# A nanobody against a DUF2249 domain

A loop phenylalanine is the landmark of this site on a DUF2249 domain-containing protein from Eubacteriales, and several side chains of the starting nanobody gather around it. All structures and binding effects here are inferred by computation, not observed.

Target: MSYENWKGKAQWFQTMDVRHIQGSFFEGLKKRAEALEVGEGLHIIQTFEPHPLYAVMEGLGYEHHTEQRGEAEFHVWFCRVEKKEGDSSAPFKPLALLNYPMIKVSASVR

Starting nanobody: DVQLQESGGGLVQAGGSLRLSCAASGSISDYWQVGWWRQAPGKEREFVARIQRDGSTSLADSVKGRFTISIDSAENTLALQMNRLKPEDTAVYYCFANRFDNYWGQGTQVTVSS

Predicted complex (target, then binder):
Amino acid sequence: MSYENWKGKAQWFQTMDVRHIQGSFFEGLKKRAEALEVGEGLHIIQTFEPHPLYAVMEGLGYEHHTEQRGEAEFHVWFCRVEKKEGDSSAPFKPLALLNYPMIKVSASVR
Amino acid sequence: DVQLQESGGGLVQAGGSLRLSCAASGSISDYWQVGWWRQAPGKEREFVARIQRDGSTSLADSVKGRFTISIDSAENTLALQMNRLKPEDTAVYYCFANRFDNYWGQGTQVTVSS
Repeated sequence: MSYENWKGKAQWFQTMDVRHIQGSFFEGLKKRAEALEVGEGLHIIQTFEPHPLYAVMEGLGYEHHTEQRGEAEFHVWFCRVEKKEGDSSAPFKPLALLNYPMIKVSASVR
Repeated sequence: DVQLQESGGGLVQAGGSLRLSCAASGSISDYWQVGWWRQAPGKEREFVARIQRDGSTSLADSVKGRFTISIDSAENTLALQMNRLKPEDTAVYYCFANRFDNYWGQGTQVTVSS
């Protein structure tokens, strides 16, 4: 939402290209995000738009900006705009239970 | 650990069809995205197709109109129907799934002869 407020800082965020990681990276990413201060951030490169990560990072006080630069190349900048110590375990609808024809454009799926 | 196992690869003549399947250890419905990538000899892996949690599908331009991706919830499998195959479709095809971390299958060979 407020990307315009921090986009000048985003070019300096540490980049983590996770597209080719074959092991676990998520817990390390989360620990790093928990350690950053307000105004700091991360730049993540992933093969899909990582909606599950958006919820986790929002729970830690982050906003995000996403740019798709290819069919399977998504760049996401996360900036910490406040410090929270919240629970990041938002509900997650299984893929097989989605009602495709009746799903409206809903932010909760993203 | 999620384990993905592809099947259905093989040798086929140009113009033919193949159906790939991917079985997952655990419910395929637990992922945010499932899909297929391929790698030809000497080339980088390239995106083929995906299904996302919102029900949307995406296919690479090179396979649109020829390939179809689907989920069989009852069998807990991801499938790729490949029609009107061309020699340039020859590659190892990898099943792919994510929620937070990346999960890859070991691959299945598809060879399309002239």

Numbering is sequential along each chain, not an antibody scheme. The landmark is target Phe48. Substitutions are always in the binder, each made on the working design, meaning the best so far.

## Around Phe48 and the neighboring loops

The CDR1/CDR2 pair Ser29Asn + Arg50Lys is predicted to weaken binding, and the complex cannot be modelled reliably. Ser29 only grazes target Leu95 and Ala96, whereas Arg50 hydrogen-bonds to the backbone of target Glu71. The shorter lysine may miss that bond, but neither substitution is tested alone.

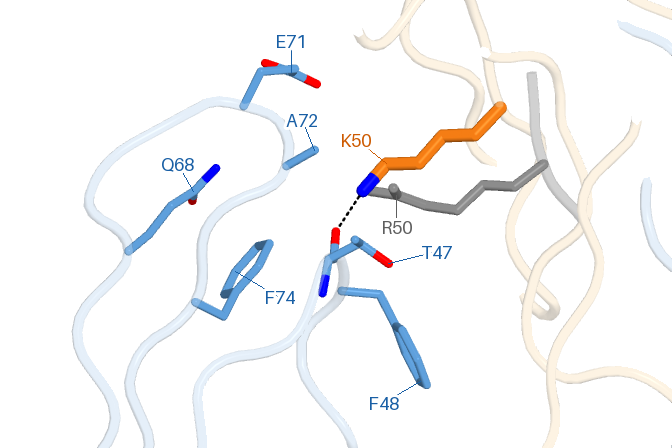
Arg50Lys near target Glu71 and Ala72, with the old side chain gray, the new one orange and target residues blue. Each close-up shows one of several predicted models, with close polar atoms joined by dashes; some don't hold up in repeat predictions, and the text doesn't count them.

Introduced into the binder, Trp32Tyr + Arg53Lys roughly conserves predicted affinity. Tyrosine keeps tryptophan's contacts with target Phe48, His51 and Pro52, though not Phe92. Lysine gives up arginine's packing against target Phe92, Leu95 and Leu98, so that patch looks dispensable. The starting design stays.

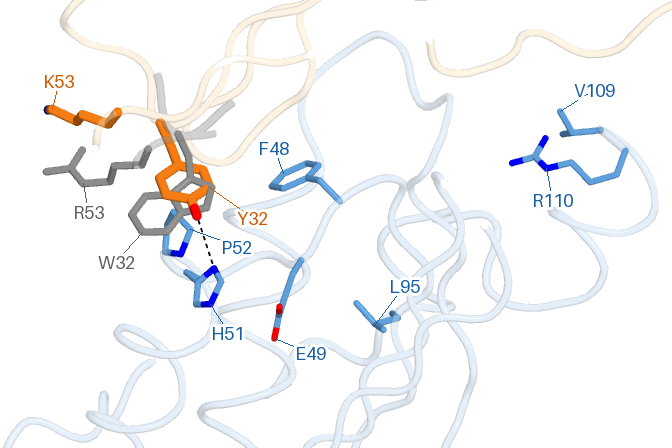
Trp32Tyr + Arg53Lys with target Phe48, His51, Pro52 and Leu95.

Consider Phe100Ala in CDR3. Predicted affinity drops, and no dependable pose emerges. The ring lies against target Phe26, Pro52 and Val56, a hydrophobic patch that a methyl group probably cannot cover.

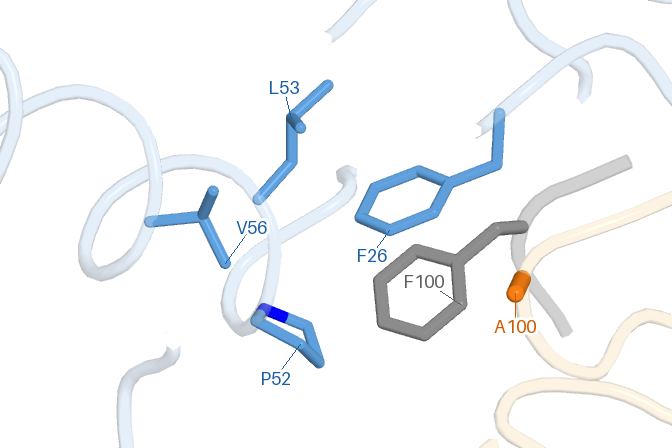
Phe100Ala with target Phe26, Pro52, Leu53 and Val56.

Trp32Phe in CDR1 is expected to weaken binding, leaving the binder's placement uncertain. Both tryptophan and tyrosine offer a hydrogen-bond donor beside target His51, and phenylalanine has none. That may matter, although the starting tryptophan shows only packing.

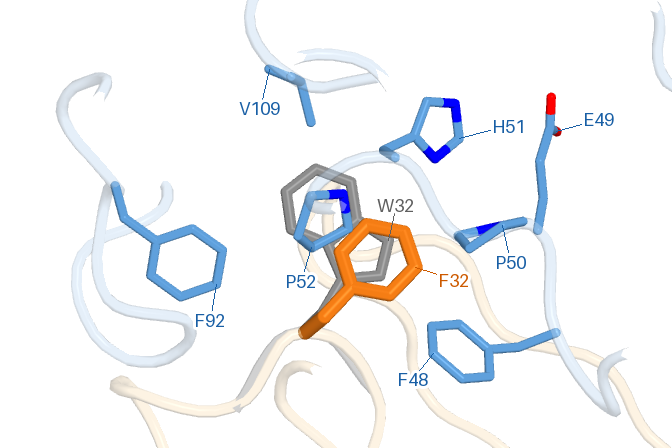
Trp32Phe, overlaid on the earlier pose, with target Phe48, His51 and Pro52.

With Asp30Asn + Arg53Leu, predicted affinity is compromised and the pose is unresolved. Asp30 merely brushes target Phe92, and leucine would seem to suit Arg53's greasy neighbors, target Leu95 and Leu98. The contacts do not explain this result.

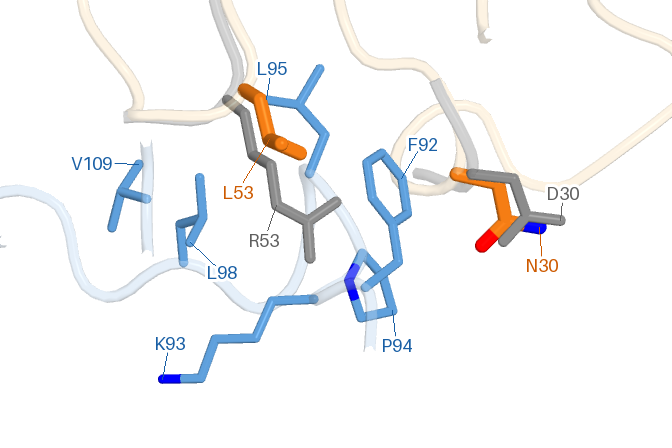
Asp30Asn + Arg53Leu, overlaid on the earlier pose, with target Phe92, Leu95 and Leu98.

Take Asp101His in CDR3. Computed affinity falls, with no trustworthy pose. The aspartate hydrogen-bonds to target Ser24 and the backbone of Phe25 and Phe26. A carboxylate is well suited to accepting bonds from neighboring backbone NH groups, an arrangement the bulkier imidazole probably cannot copy.

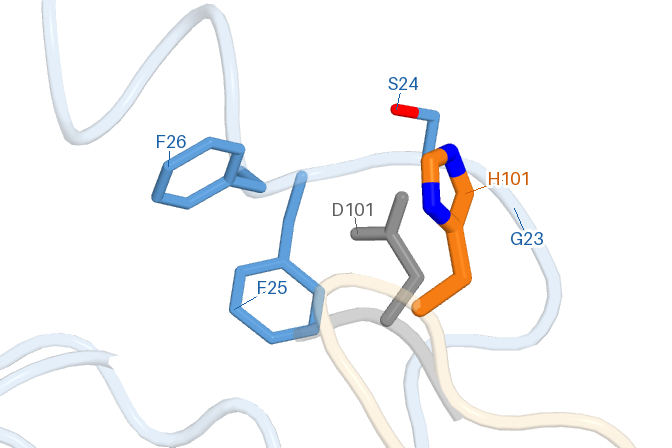
Asp101His, overlaid on the earlier pose, with target Ser24, Phe25 and Phe26.

Asp54Ser in CDR2 leaves predicted binding about as is. Neither side chain holds a lasting target contact. A shift in pose brings binder Trp104 against target Gln22, but the starting design remains the working design.

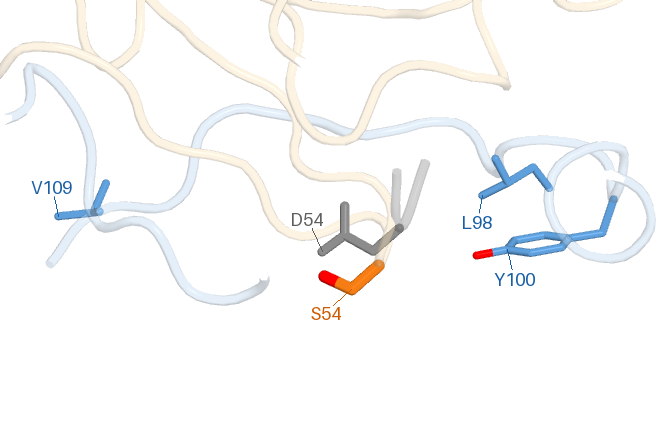
Asp54Ser with target Leu98, Tyr100 and Val109.

Introduced into CDR1, Gln33Val improves predicted affinity and is carried forward. Both residues touch target Phe48, but compact, nonpolar valine plausibly fits the ring better than a long amide. As the pose adjusts, binder Phe96 also reaches Phe48, Trp32 bonds to the backbone of target Glu49, and Trp104 meets target Gln22. Binder Asn102 loses its bond to target Ile21.

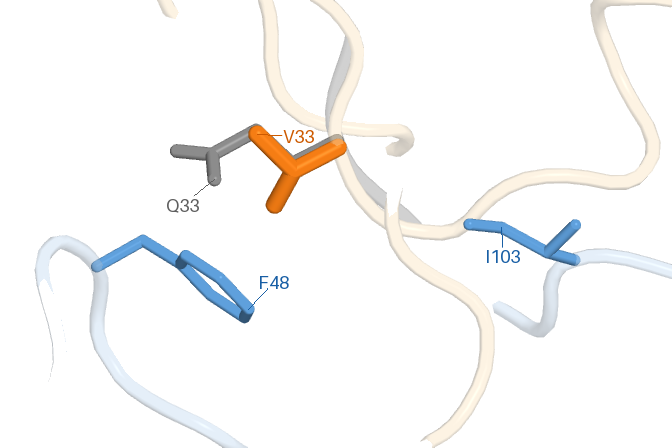
Gln33Val, with the old binder overlaid on the new pose, beside target Phe48 and Ile103.

Now consider Trp32Tyr alone. Relative to the working design, predicted affinity is essentially unchanged. Tyrosine retains the packing with target Phe48, His51 and Pro52 and the Glu49 backbone bond. It trades contact with target Pro101 and Met102 for a hydrogen bond to His51, apparently an even exchange. Trp32 stays.

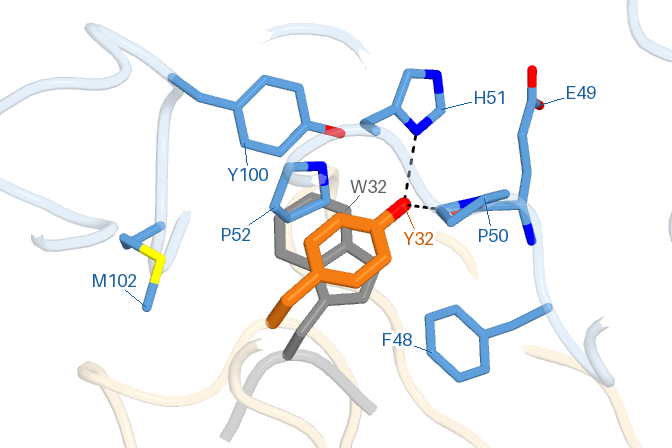
Trp32Tyr with target Phe48, Glu49, His51 and Pro52.

## The target's C-terminal stretch and the aromatic contacts

Arg53Ile in CDR2 has little effect on predicted binding and is not kept. Here arginine touches target Pro101 and Met102 and bonds to the latter's backbone, while isoleucine rests against Tyr100. The pose moves, with binder Gln52 taking over the bond to target Glu49 and Trp32 leaving target Phe48 and His51. Position 53's changing partners suggest a loosely defined contact.

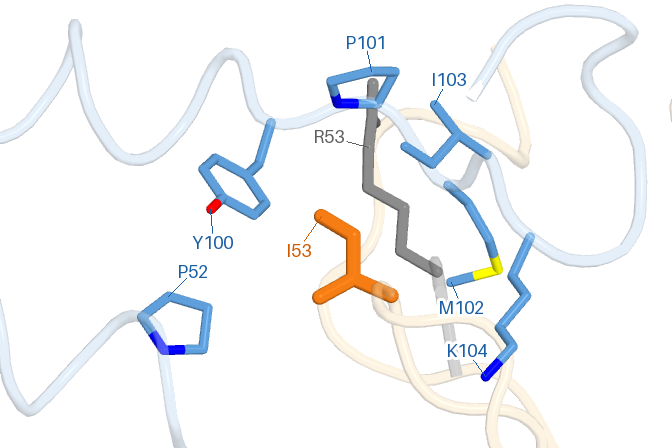
Arg53Ile with target Tyr100, Pro101 and Met102.

Introduced together, Val33Tyr + Phe96Tyr severely compromises predicted affinity, and no credible pose remains. Both original residues sit against target Phe48. A much larger side chain at 33 could crowd the ring, and a hydroxyl at 96 could be buried without a partner. Either or both may be responsible.

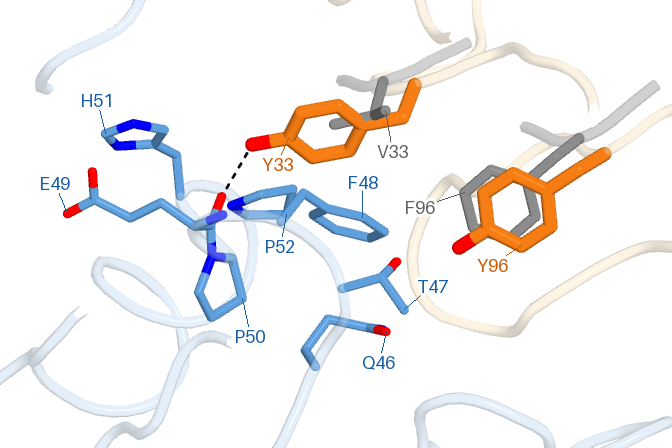
Val33Tyr + Phe96Tyr with target Gln46, Thr47 and Phe48.

Consider Phe100Leu + Asn102Gly in CDR3. Predicted affinity is lowered. Leucine still covers target Phe26, Pro52 and Val56, and exchanges Phe92 for Leu53. Glycine replaces asparagine's bonds to target Val18 and Gln46, and its Phe25 packing, with a backbone bond to Gly23. Binder Phe96 also slips off target Phe48. The missing amide is a plausible cause, but the leucine may contribute.

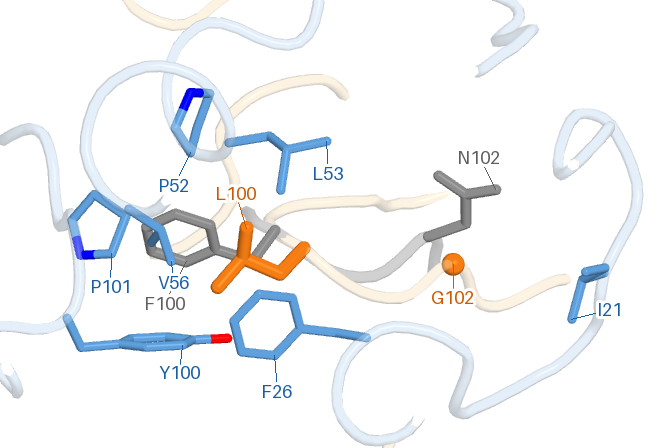
Phe100Leu + Asn102Gly with target Ile21, Phe26, Pro52 and Val56.

Gly26Tyr in CDR1 leaves expected binding much the same and is set aside. The pose shifts, but neither residue engages the target steadily, so the added ring seems to have nothing to grip.

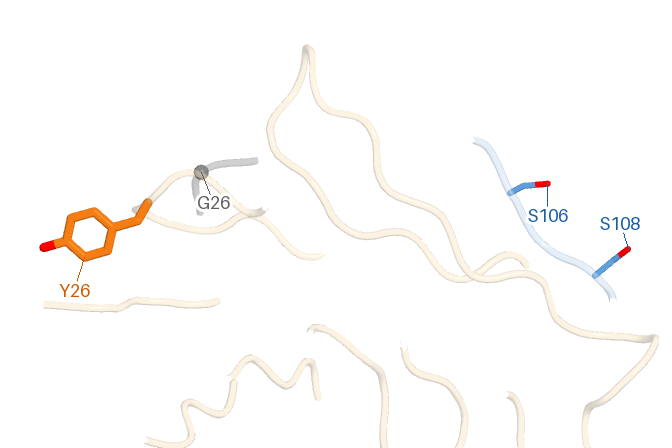
Gly26Tyr with target Ser106 and Ser108.

## CDR3 near Pro52, and the CDR2 edge

Placed in CDR3, Arg99Leu improves predicted affinity and joins the working design. Arginine has no persistent target contact by now, and leucine only brushes target Pro52. In the shifted pose, binder Ile51 and Ile71 meet target Val105, and Asn102 regains its bond to the backbone of target Ile21. Removing an unpartnered charge may help the loop settle, since leucine's own contact seems too light to explain the gain.

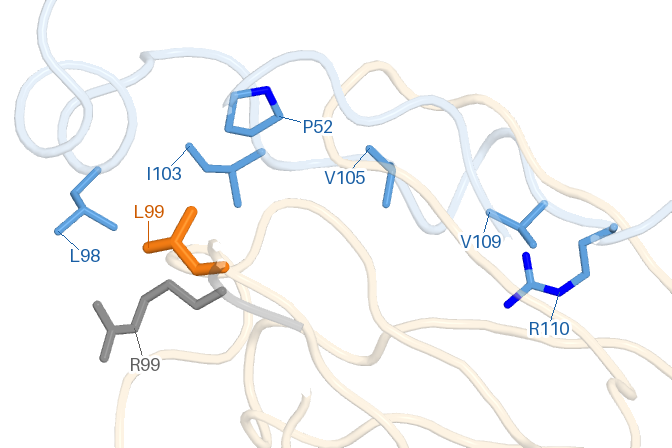
Arg99Leu with target Pro52, Ile103 and Val105.

Consider Trp32Tyr + Asn98Ala. Predicted affinity rises, and both are kept. Tyrosine preserves the packing with target Phe48, His51 and Pro52 and bonds to His51, while the Tyr100 contact and Glu49 bond disappear. Alanine touches target Phe48 as asparagine did, without placing a polar amide against the ring, and binder Leu99 now sits properly against target Pro52. Trp32Tyr was neutral earlier, which hints at a role for alanine, but that was a different background and Asn98Ala is never tested alone.

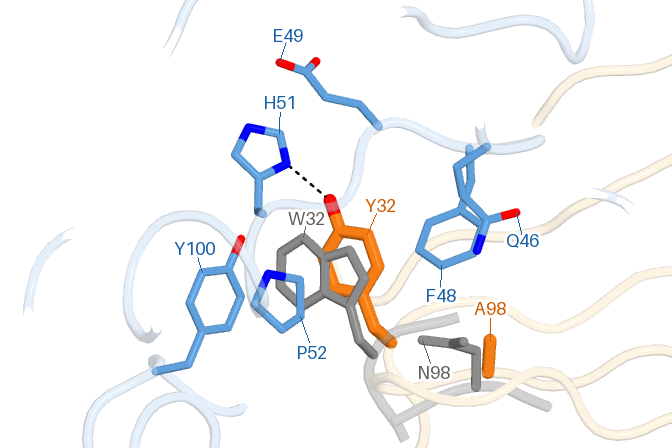
Trp32Tyr + Asn98Ala with target Phe48, His51 and Pro52.

Ser58Thr in CDR2 is predicted to leave binding about as is. Neither residue makes steady contact with the target, so the extra methyl presumably adds nothing. Serine stays.

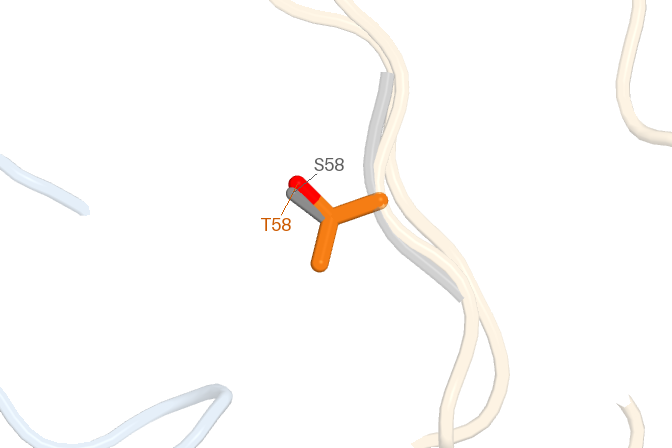
Ser58Thr, with the old binder overlaid on the new pose and no target residue near enough to draw.

Introduced into CDR2, Ile51Leu also conserves predicted affinity and is not adopted. Isoleucine no longer has a stable target contact in the working design, and leucine just skims target Ile103, apparently too lightly to matter.

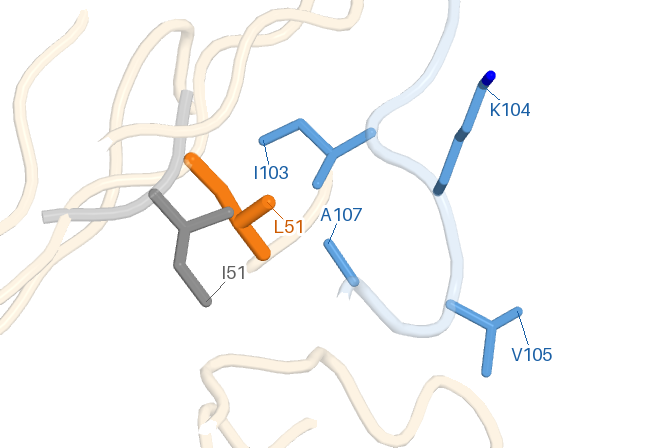
Ile51Leu with target Ile103 and Val105.

## What this target wants

The best design carries Trp32Tyr + Gln33Val + Asn98Ala + Arg99Leu. Its interface is confidently modelled, and it is predicted to bind far better than the start.

Final nanobody: DVQLQESGGGLVQAGGSLRLSCAASGSISDYYVVGWWRQAPGKEREFVARIQRDGSTSLADSVKGRFTISIDSAENTLALQMNRLKPEDTAVYYCFAALFDNYWGQGTQVTVSS

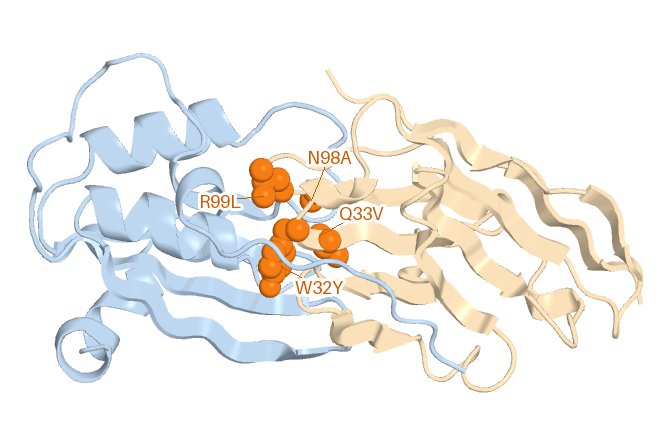
The final complex, with the target pale blue, the binder pale orange and the changed side chains as orange spheres.

Around target Phe48, the predictions favor a nonpolar surround of binder Val33, Phe96 and Ala98. Position 32 suits an aromatic with a hydrogen-bond donor beside target His51 and Pro52. Leucine is favored over arginine at 99, and Phe100 supplies hydrophobic bulk against target Phe26, Pro52, Leu53 and Val56.

The modelled polar anchors are binder Asp101, at target Ser24 to Phe26, and Asn102, at target Val18, Ile21 and Gln46. Binder Arg50 bonds to the backbone of target Glu71, with framework Trp37 and Phe47 packing nearby, though none of these three is tested alone.

The predictions argue against alanine at 100, histidine at 101, phenylalanine at 32 and paired tyrosines at 33 and 96. They show little to gain from the single substitutions tried at 26, 51, 53, 54 and 58, which either miss the target or meet its shifting C-terminal stretch.